# Study Guide: Building a Nanobody Interface on an Acyl-CoA Thioesterase

The target is an acyl-CoA thioesterase from Microbacteriaceae, and the sequence shown may be one domain of it. Enzymes of this family split acyl-CoA into a free fatty acid and coenzyme A. The binder is a nanobody of 118 residues. Every structure here, and every gain, loss or tie, is a computed estimate and not a laboratory measurement.

Target sequence: MARAHVEIELRWGDQDAYGHINNVAFARYLEEARVRLFWLGTAREQTGLEGYFRSDDPAGPKMLVAAQHIEFLRVLEYSEHPITIAMWIGKLGGSSIEVHYEVIDGSTTAENGEARVVARAITTVVIVNGETMQPQRLDSEGRKIAKQWSDDPLKLGR

Starting binder sequence: QVQLQESGGGLVQAGGSLRLSCAASAALSDIIFVGWYRQAPGKERAAAAAAFGELYTAAADSVKGRFTISRDNAKNTVYLQMNSLKPEDTAVYYCAAALFEDTDVIYWGQGTQVTVSS

This is the structural model for those sequences.
């Protein structure tokens, strides 16, 4: 089992009037993590999925976000330290992928010495055929790569 | 086992509008994908519009700007609003859906006829 990690620098402009990172900014951080790890392959950690989904063919598969749930656990303050997003596949369907995240504040350590998780999230992504607009099944190679990045699912708001 | 039932088809003059409905036997919150497809006489079924979850919709180029997919979660119903209809839009329209639990299975309705007269 493996969880992928990417560091994302905070922007000073992401702060709200109270000096806390605005909740809306978290959706951007989650998207950036998906892009770097699954699409463009610009993260230091290489997942193998980035070459699989990247296509110039208009009829090629598309990754679309169908749903997203974000649970905010702790306030995140601006810091020059990057956050770390741990990202993995919590559920692998035929043509759908649940991407699970922990957003980790690297500027401080929780009192018990563990990583300070400020948010958790689940993004449901559907692989869609560009011509039929129907869910498109991952082939066996794509599924094999996706399973390498699978781990236990989060349980949000339950 | 999701049942889909289309309604709202009929005869309409070119330039007119119709609203198709697709009643689902499953809660729309369990449905990851819904789509409208059409089949003109002698042609293969082709995509018209689709929605993925609650955030994203897409439409075929031939109907973009004229057809809008929407949903009413309380009624478990998906809609296709068709405006500025043209004779070439004449077809049987089908509702399709897939569940989060198994996206490999596409459920189809029986179809509803739309006829656009010139």
């Amino acid at each position: 089992m493996a969880r992928a990690h990417v560091e994302i620098e905070l922007r000073w402009g992401d702060q709200d009037a109270y000096g806390h990172i605005n909740n809306v900014a978290f959706a951007r951080y989650l998207e950036e993590a998906r892009v770097r790890l699954f699409w463009l392959g610009t993260a230091r950690e290489q997942t193998g999925l980035e070459g699989y989904f990247r296509s110039d063919d208009p009829a090629g598969p598309k990754m679309l976000v169908a749903a997203q749930h974000i649970e905010f656990l702790r306030v995140l303050e601006y810091s020059e330290h990057p956050i770390t997003i741990a990202m993995w596949i919590g559920k692998l369907g035929g043509s759908s992928i649940e991407v699970h995240y922990e957003v980790i504040d690297g500027s401080t350590t929780a009192e018990n010495g563990e990583a300070r998780v400020v948010a958790r999230a689940i993004t449901t992504v559907v692989i869609v055929n560009g011509e039929t607009m129907q869910p498109q099944r991952l082939d066996s190679e794509g599924r094999k790569i996706a399973k390498q990045w699978s781990d236990d699912p989060l349980k949000l708001g339950r | 086992q999701v049942q889909l039932q289309e309604s709202g088809g009929g005869l309409v003059q070119a330039g007119g509008s119709l609203r198709l409905s697709c009643a689902a036997s499953a809660a729309l919150s369990d449905i990851i994908f819904v789509g409208w497809y059409r089949q003109a006489p002698g042609k293969e079924r082709a995509a018209a519009a689709a929605a993925f979850g609650e955030l994203y919709t897409a439409a075929a180029d031939s109907v973009k700007g004229r057809f809008t997919i929407s949903r009413d979660n309380a009624k478990n119903t998906v809609y296709l609003q068709m405006n500025s209809l043209k004779p070439e839009d004449t077809a049987v329209y089908y509702c399709a859906a897939a569940l989060f639990e198994d996206t490999d299975v596409i459920y189809w309705g029986q179809g509803t006829q739309v006829t656009v007269s010139s």

Residues are numbered sequentially along each chain. The target site has a mostly greasy floor of strand residues, L64 to A67 with T124, V126 and V128. Around it lie a small polar stretch, G93 to S96, and a loop running from T132 to P135, with the positively charged R137 close by.

In the starting design, binder residues I32 and F33 (CDR1) and F52 (CDR2) supply much of the greasy contact. In CDR3, T103 hydrogen-bonds to target S95 and D104 forms a salt bridge with target R137. Each step below edits the working design, meaning the best design so far.

## Step 1: Y56N + F100V

Problem: Y56 sits in CDR2 and F100 in CDR3. What happens when the first becomes asparagine and the second valine?

Solution: The calculation sees no real change from Y56N + F100V, so the working design stays as it is. Y56 rests against target V65, whereas N56 uses its side chain to hydrogen-bond to the V65 backbone. F100 touches target T124, but V100 has no lasting contact. A polar gain may be offsetting lost greasy contact, though the pair cannot show which edit does what.

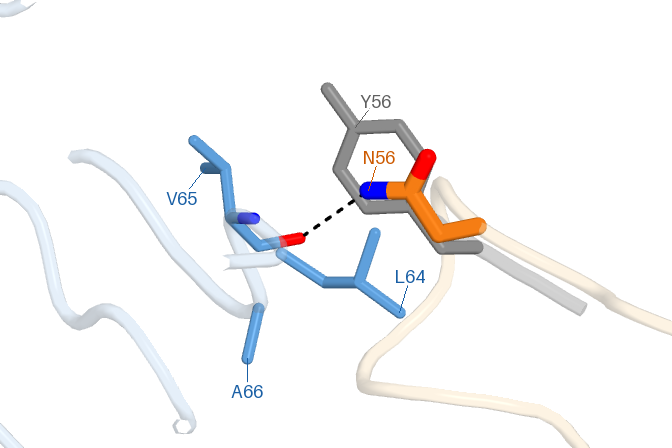
Close-up of Y56N with target residues L64, V65 and A66; the old side chain is gray, the new one orange and the target's residues blue. Each close-up shows one of several predicted models, with close polar atoms joined by dashes; the text counts only contacts that most of the models share.

## Step 2: T103D

Problem: T103 lies in CDR3, facing the target's polar stretch. How does aspartate compare with threonine here?

Solution: T103D is predicted to bind better, and D103 joins the working design. T103 hydrogen-bonds to S95, both backbone and side chain, and touches P135. The D103 side chain gives up P135 but hydrogen-bonds to the backbone of G94, S95 and S96 and to the S96 side chain. The likely reason is that a charged acceptor suits this polar stretch better than a hydroxyl.

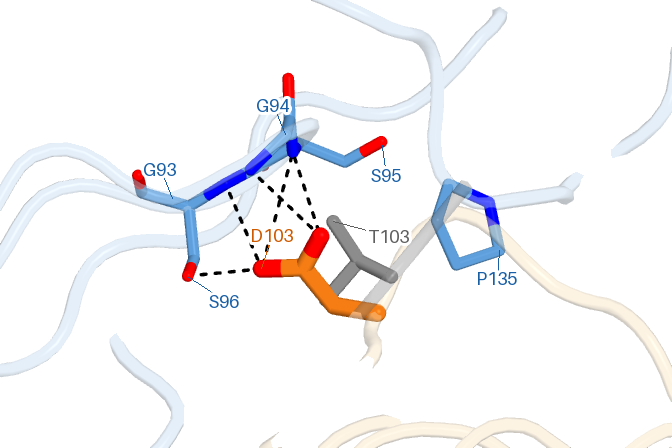
Close-up of T103D with target residues G93, G94, S95, S96 and P135.

## Step 3: I32T + Y56H

Problem: One edit falls in CDR1, the other in CDR2. Can threonine replace I32 while histidine replaces Y56?

Solution: I32T + Y56H is strongly disfavored by the calculation, and the working design keeps I32 and Y56. I32 is nestled against target A66 and V126, while T32 only grazes S96 and V126. H56 still meets L64, as Y56 does. Threonine is smaller and more polar than isoleucine, which may suit this greasy patch poorly, but the two edits are not separated.

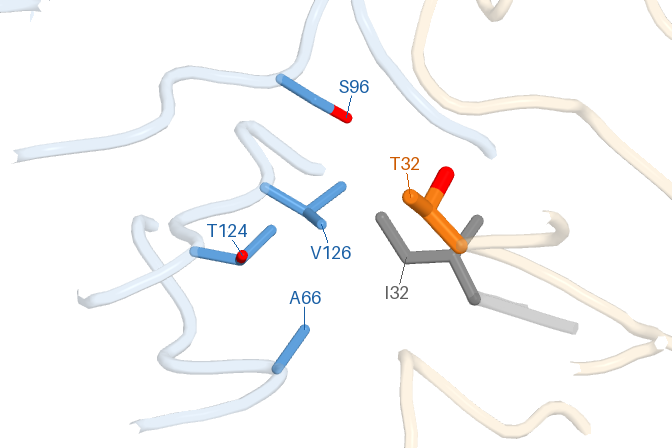
Close-up of I32T with target residues A66, S96, T124 and V126.

## Step 4: Y56T

Problem: Position 56 in CDR2 is edited alone this time, from tyrosine to threonine. Does the smaller side chain serve as well?

Solution: Y56T is favored by the calculation, so T56 is carried forward. Both residues touch target L64, but the T56 side chain also hydrogen-bonds to the V65 backbone. Threonine is probably a good compromise here, being small and still able to hydrogen-bond.

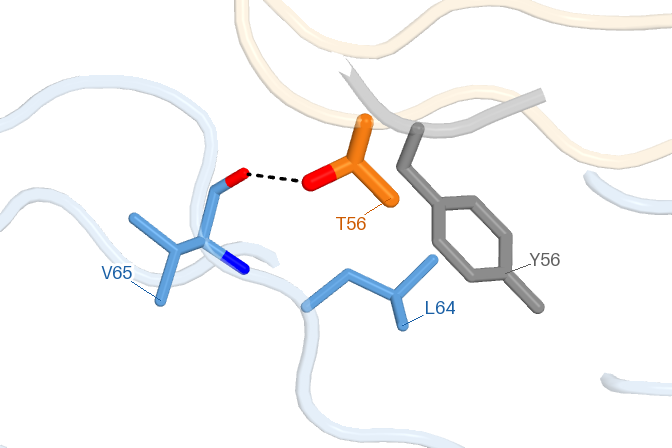
Close-up of Y56T with target residues L64 and V65.

## Step 5: L55V + A58W

Problem: Two CDR2 positions change together, L55 to a slightly smaller valine and A58 to a far larger tryptophan. What is the combined effect?

Solution: The working design takes on both edits, because L55V + A58W is predicted to bind better. L55 touches target A66 and A67, and V55 adds V65. A58 has only marginal contact with M133, whereas W58 lies firmly against it. F52 also reaches M133, while A50 lets it go. The broad tryptophan surface plausibly helps cover M133, but credit cannot be split between the edits.

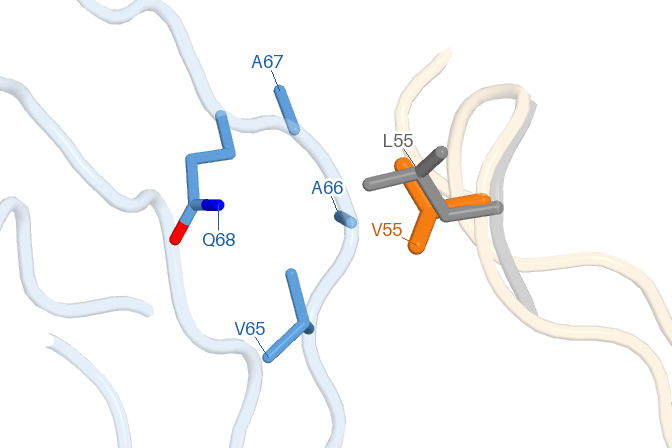
Close-up of L55V with target residues V65, A66, A67 and Q68.

## Step 6: F33Y + D104W

Problem: F33 in CDR1 gains a hydroxyl as tyrosine, and D104 in CDR3 trades its charge for a large aromatic ring. Is the pair an improvement?

Solution: F33Y + D104W is predicted to bind much worse, and neither edit is kept. F33 touches target Q134 and P135. Y33 keeps P135 and hydrogen-bonds to the M133 backbone, but loses Q134. W104 replaces the salt bridge to R137 with contact against G94 and R137. These modest exchanges do not explain so large a drop, nor do they show which edit causes it.

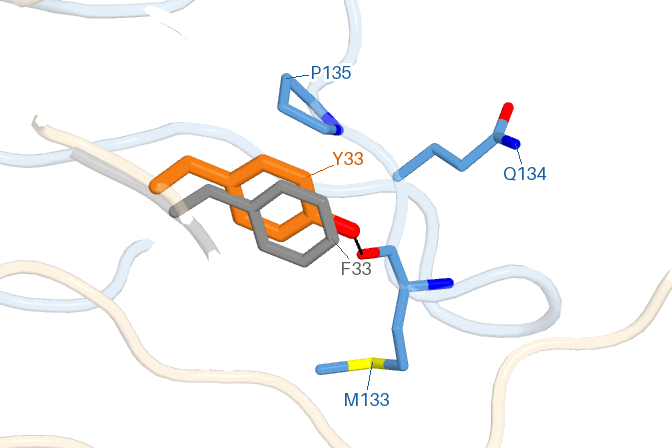
Close-up of F33Y with target residues M133, Q134 and P135.

## Step 7: F100V + D103Q

Problem: Both edits are in CDR3. What follows when F100 shrinks to valine and D103 becomes the neutral glutamine?

Solution: F100V + D103Q is disfavored by the calculation, leaving the working design unchanged. F100 touches target A67 and T124, and V100 holds neither steadily. Q103 still bonds to S95 and S96 but loses D103's contacts with G94. Losing the negative charge may matter, although the shared change leaves both edits under suspicion.

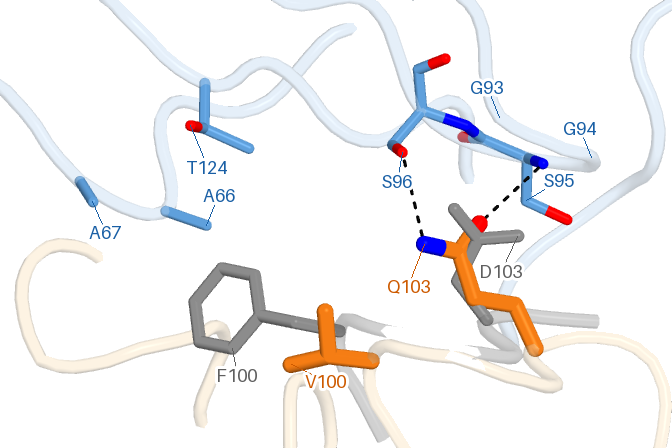
Close-up of D103Q and F100V with target residues A66, A67, G93, G94, S95, S96 and T124.

## Step 8: W58Y + D103T

Problem: W58 in CDR2 becomes another aromatic, tyrosine, while D103 in CDR3 returns to the starting threonine. How does the pair fare?

Solution: The pair W58Y + D103T is predicted to bind worse, so W58 and D103 remain. Y58 still lies against target M133. T103 keeps hydrogen bonds to S95 but loses those to G94 and S96. The outcome agrees with step 2, where aspartate is preferred to threonine at 103, though W58Y may also contribute.

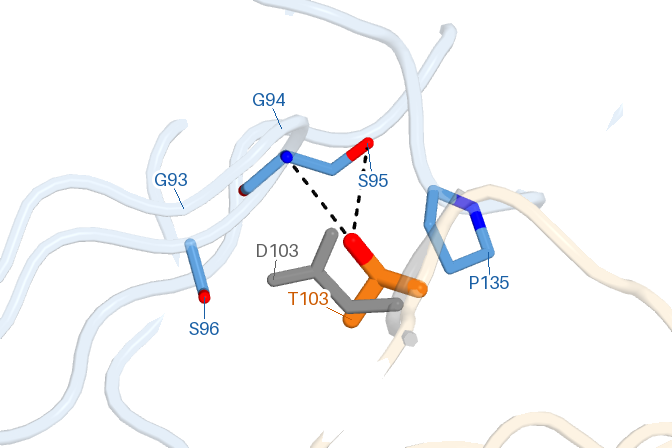
Close-up of D103T with target residues G93, G94, S95, S96 and P135.

## Step 9: F33L

Problem: F33 in CDR1 is replaced by leucine, which is greasy but not aromatic. Is greasiness enough?

Solution: F33L is predicted to bind much worse, and F33 stays. Leucine keeps contact with target P135 but loses Q134. Nearby, D103 also loses its two bonds to S95 made through its own backbone and to the S95 side chain. The smaller, non-aromatic side chain probably fills this spot less well.

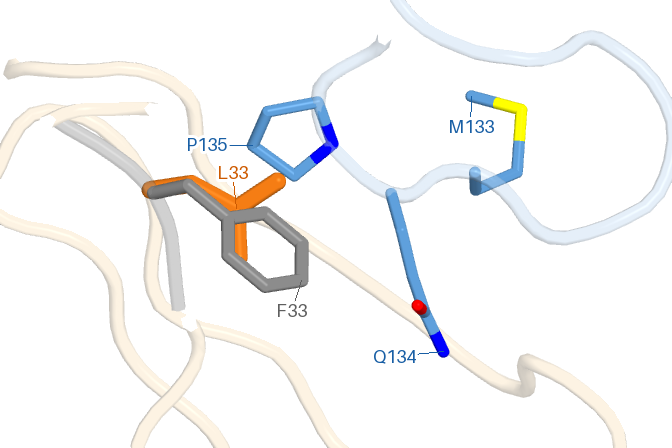
Close-up of F33L with target residues M133, Q134 and P135.

## Step 10: T56R

Problem: T56 in CDR2 is swapped for arginine, which is long and positively charged. Does the added reach help?

Solution: T56R is disfavored by the calculation, and T56 is retained. T56 touches target L64 and hydrogen-bonds to the V65 backbone, while R56 merely skims both residues. Neighboring V55 also loses V65 and A66. A bulky charged side chain seems ill-suited to this greasy edge.

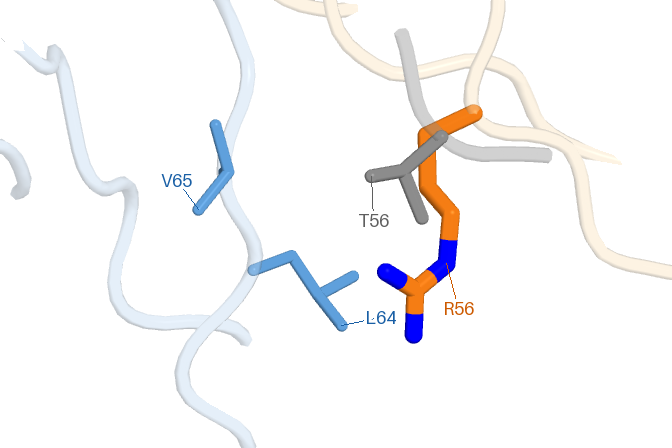
Close-up of T56R with target residues L64 and V65.

## Step 11: F52P

Problem: F52 lies in CDR2, over the greasy floor. What does a change to proline do?

Solution: The calculation strongly disfavors F52P, so the working design keeps F52. The phenylalanine spans target L64, A66, V126, V128 and M133, but P52 reaches only L64 and V126. V55 also loses A66. Proline's much smaller surface likely leaves part of the floor uncovered.

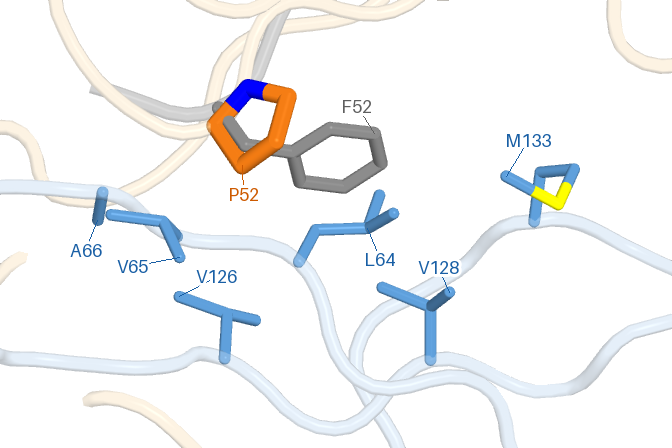
Close-up of F52P with target residues L64, V65, A66, V126, V128 and M133.

## Step 12: F33H + T56E

Problem: F33 in CDR1 becomes the more polar histidine, and T56 in CDR2 becomes the negatively charged glutamate. Can the interface absorb both?

Solution: F33H + T56E is predicted to bind much worse, and both edits are dropped. H33 keeps target P135 and meets V126, but loses Q134. E56 has only slight contact with L64 and V65, without T56's hydrogen bond. Extra polarity probably suits these spots poorly, but the blame cannot be divided.

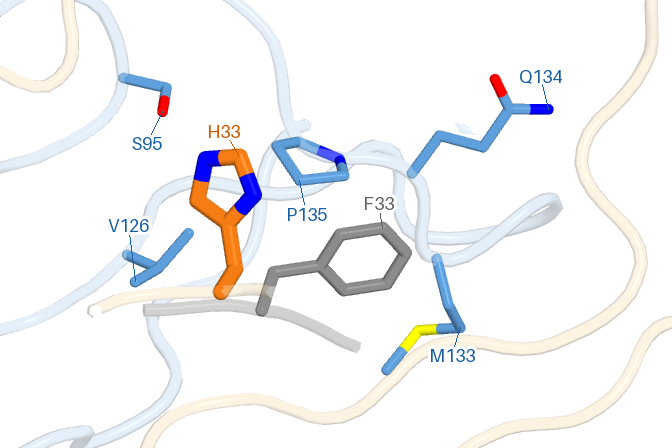
Close-up of F33H with target residues S95, V126, M133, Q134 and P135.

## Step 13: D103N

Problem: D103 in CDR3 becomes asparagine, nearly the same size but uncharged. Does the charge matter?

Solution: D103N is predicted to bind worse, so D103 is kept. The N103 side chain still hydrogen-bonds to the target's S95 backbone and S96 side chain. It loses its bonds to the backbone of G94 and S96, along with contact against G94. With size almost constant, the missing negative charge is a likely cause.

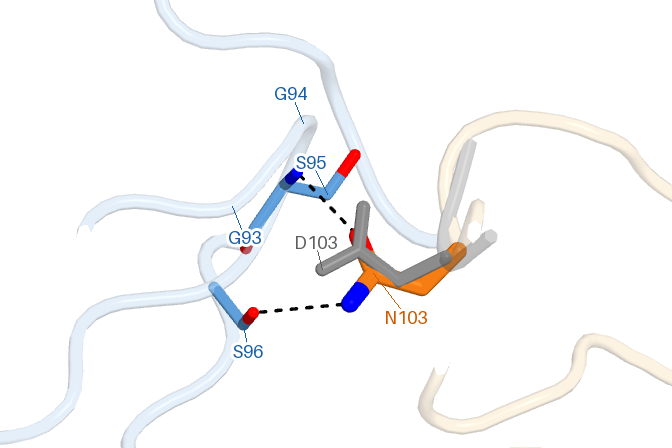
Close-up of D103N with target residues G93, G94, S95 and S96.

## Step 14: F33M

Problem: Methionine is long, flexible and greasy. Can it stand in for F33 in CDR1?

Solution: F33M is disfavored by the calculation, and F33 stays in place. M33 touches the same target residues, Q134 and P135, so its own contacts do not explain the result. Nearby, I32 loses A66 and F100 loses A67. The missing aromatic ring may be part of the reason.

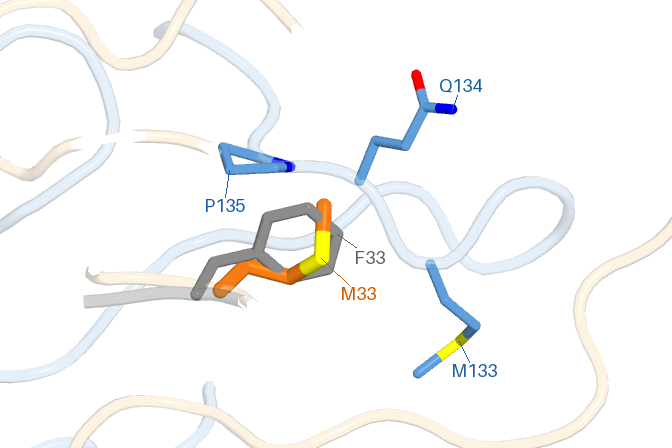
Close-up of F33M with target residues M133, Q134 and P135.

## Step 15: T56I + D103H

Problem: T56 in CDR2 becomes the greasy isoleucine, and D103 in CDR3 becomes histidine. What does the pair do?

Solution: T56I + D103H is predicted to bind much worse, and the working design is unchanged. The model does not settle on a reliable placement for this variant, so no contacts can be read for I56 or H103. The drop is clear, but its cause and the share of each edit are not.

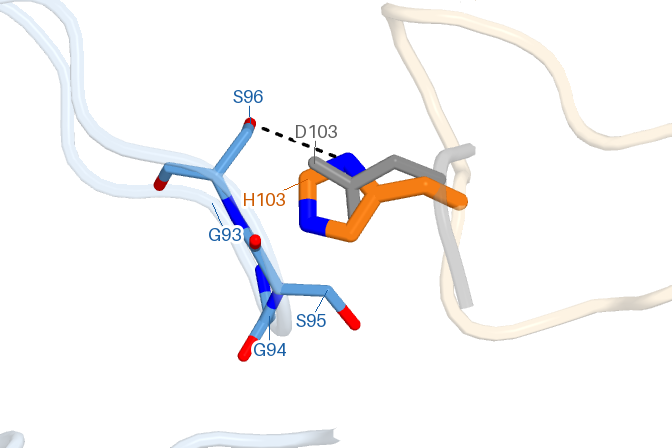
Close-up of D103H with target residues G93, G94, S95 and S96.

## Step 16: F100Y + D104W

Problem: Two CDR3 positions change, F100 to tyrosine and D104 to tryptophan. D104W has been tried before, with F33Y. How does it do in this company?

Solution: F100Y + D104W is favored by the calculation, and both edits enter the working design. Y100 only brushes target A66, A67 and T124, a looser hold than F100's. W104 gives up the salt bridge but lies against G94 and R137, and I106 gains Q134. Tryptophan's large surface may offset the lost charge pair. Its contacts match those in step 6, which hints that F33Y is the trouble there, without proving it.

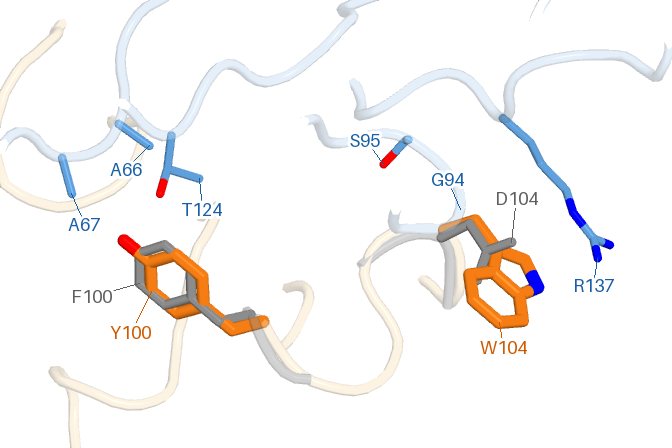
Close-up of D104W and F100Y with target residues A66, A67, G94, S95, T124 and R137.

## Step 17: D103N

Problem: The neighbors of D103 in CDR3 are now Y100 and W104. Does asparagine fare differently beside them?

Solution: D103N is again predicted to bind worse, and D103 stays. As before, N103 keeps its side-chain bonds to the S95 backbone and S96 side chain but loses G94. F52 regains V126, which does not rescue the design. The repeat supports the inference that the negative charge matters.

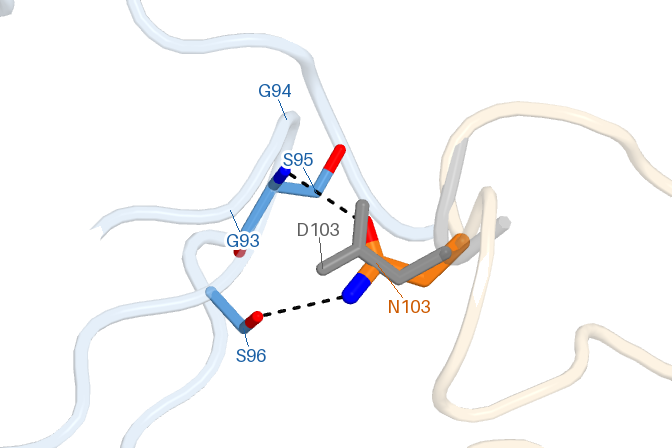
Close-up of D103N with target residues G93, G94, S95 and S96.

## Step 18: I32F + F33A

Problem: In CDR1, I32 grows to phenylalanine while F33 shrinks to alanine. Can the ring simply move one position along?

Solution: I32F + F33A is strongly disfavored by the calculation, so neither edit is kept. F32 touches target V126 and P135 but loses A66. A33 has only faint contact with P135 and none with Q134, and V55 loses V65 and A66. Alanine is probably too small to replace F33, though I32F may share the blame.

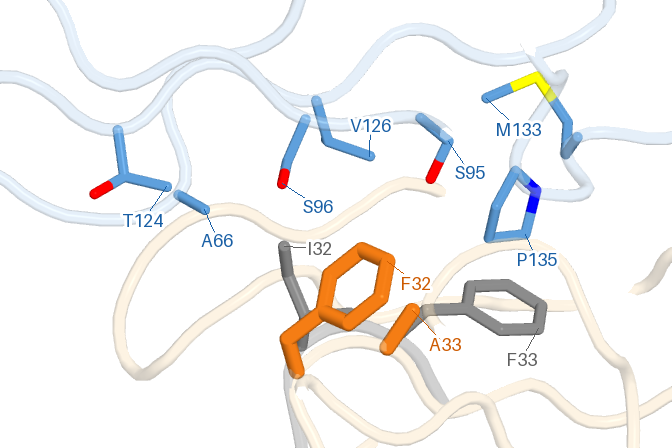
Close-up of I32F and F33A with target residues A66, S95, S96, T124, V126, M133 and P135.

## The design that comes out ahead

The overall best is the working design from step 16, which carries L55V + Y56T + A58W + F100Y + T103D + D104W. It is predicted to bind far better than the starting design, with a confidently modelled interface.

Final binder sequence: QVQLQESGGGLVQAGGSLRLSCAASAALSDIIFVGWYRQAPGKERAAAAAAFGEVTTWAADSVKGRFTISRDNAKNTVYLQMNSLKPEDTAVYYCAAALYEDDWVIYWGQGTQVTVSS

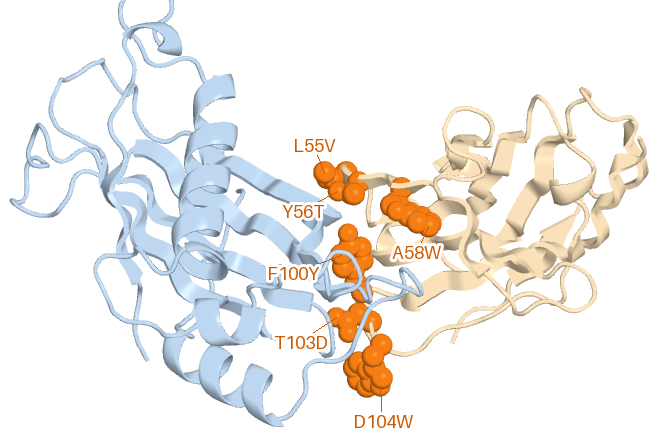
The whole final complex, with the target pale blue, the binder pale orange, and side chains that differ from the start shown as orange spheres.

## What this target wants from a binder

At position 33, beside target Q134 and P135, the predictions favor phenylalanine. Leucine and methionine lose ground on their own, and tyrosine, histidine and alanine do so in pairs. Position 52 needs a broad greasy side chain over the strand floor, and proline gives up too much of it. Isoleucine at 32 looks useful against A66 and V126, but its replacements are tested only alongside other edits.

At position 103, the predictions favor aspartate facing G94, S95 and S96. Threonine and asparagine are inferior in single-edit comparisons, so a neutral substitute is best avoided. Position 56 favors a small side chain that can hydrogen-bond to the V65 backbone, as threonine does; arginine is worse alone, and glutamate and isoleucine appear only in losing pairs.

V55 with W58, and Y100 with W104, are favored as pairs, so their separate worth remains open. W58 covers M133, and W104 lies against G94 and R137. The salt bridge from D104 to R137 therefore seems replaceable, at least when Y100 comes too.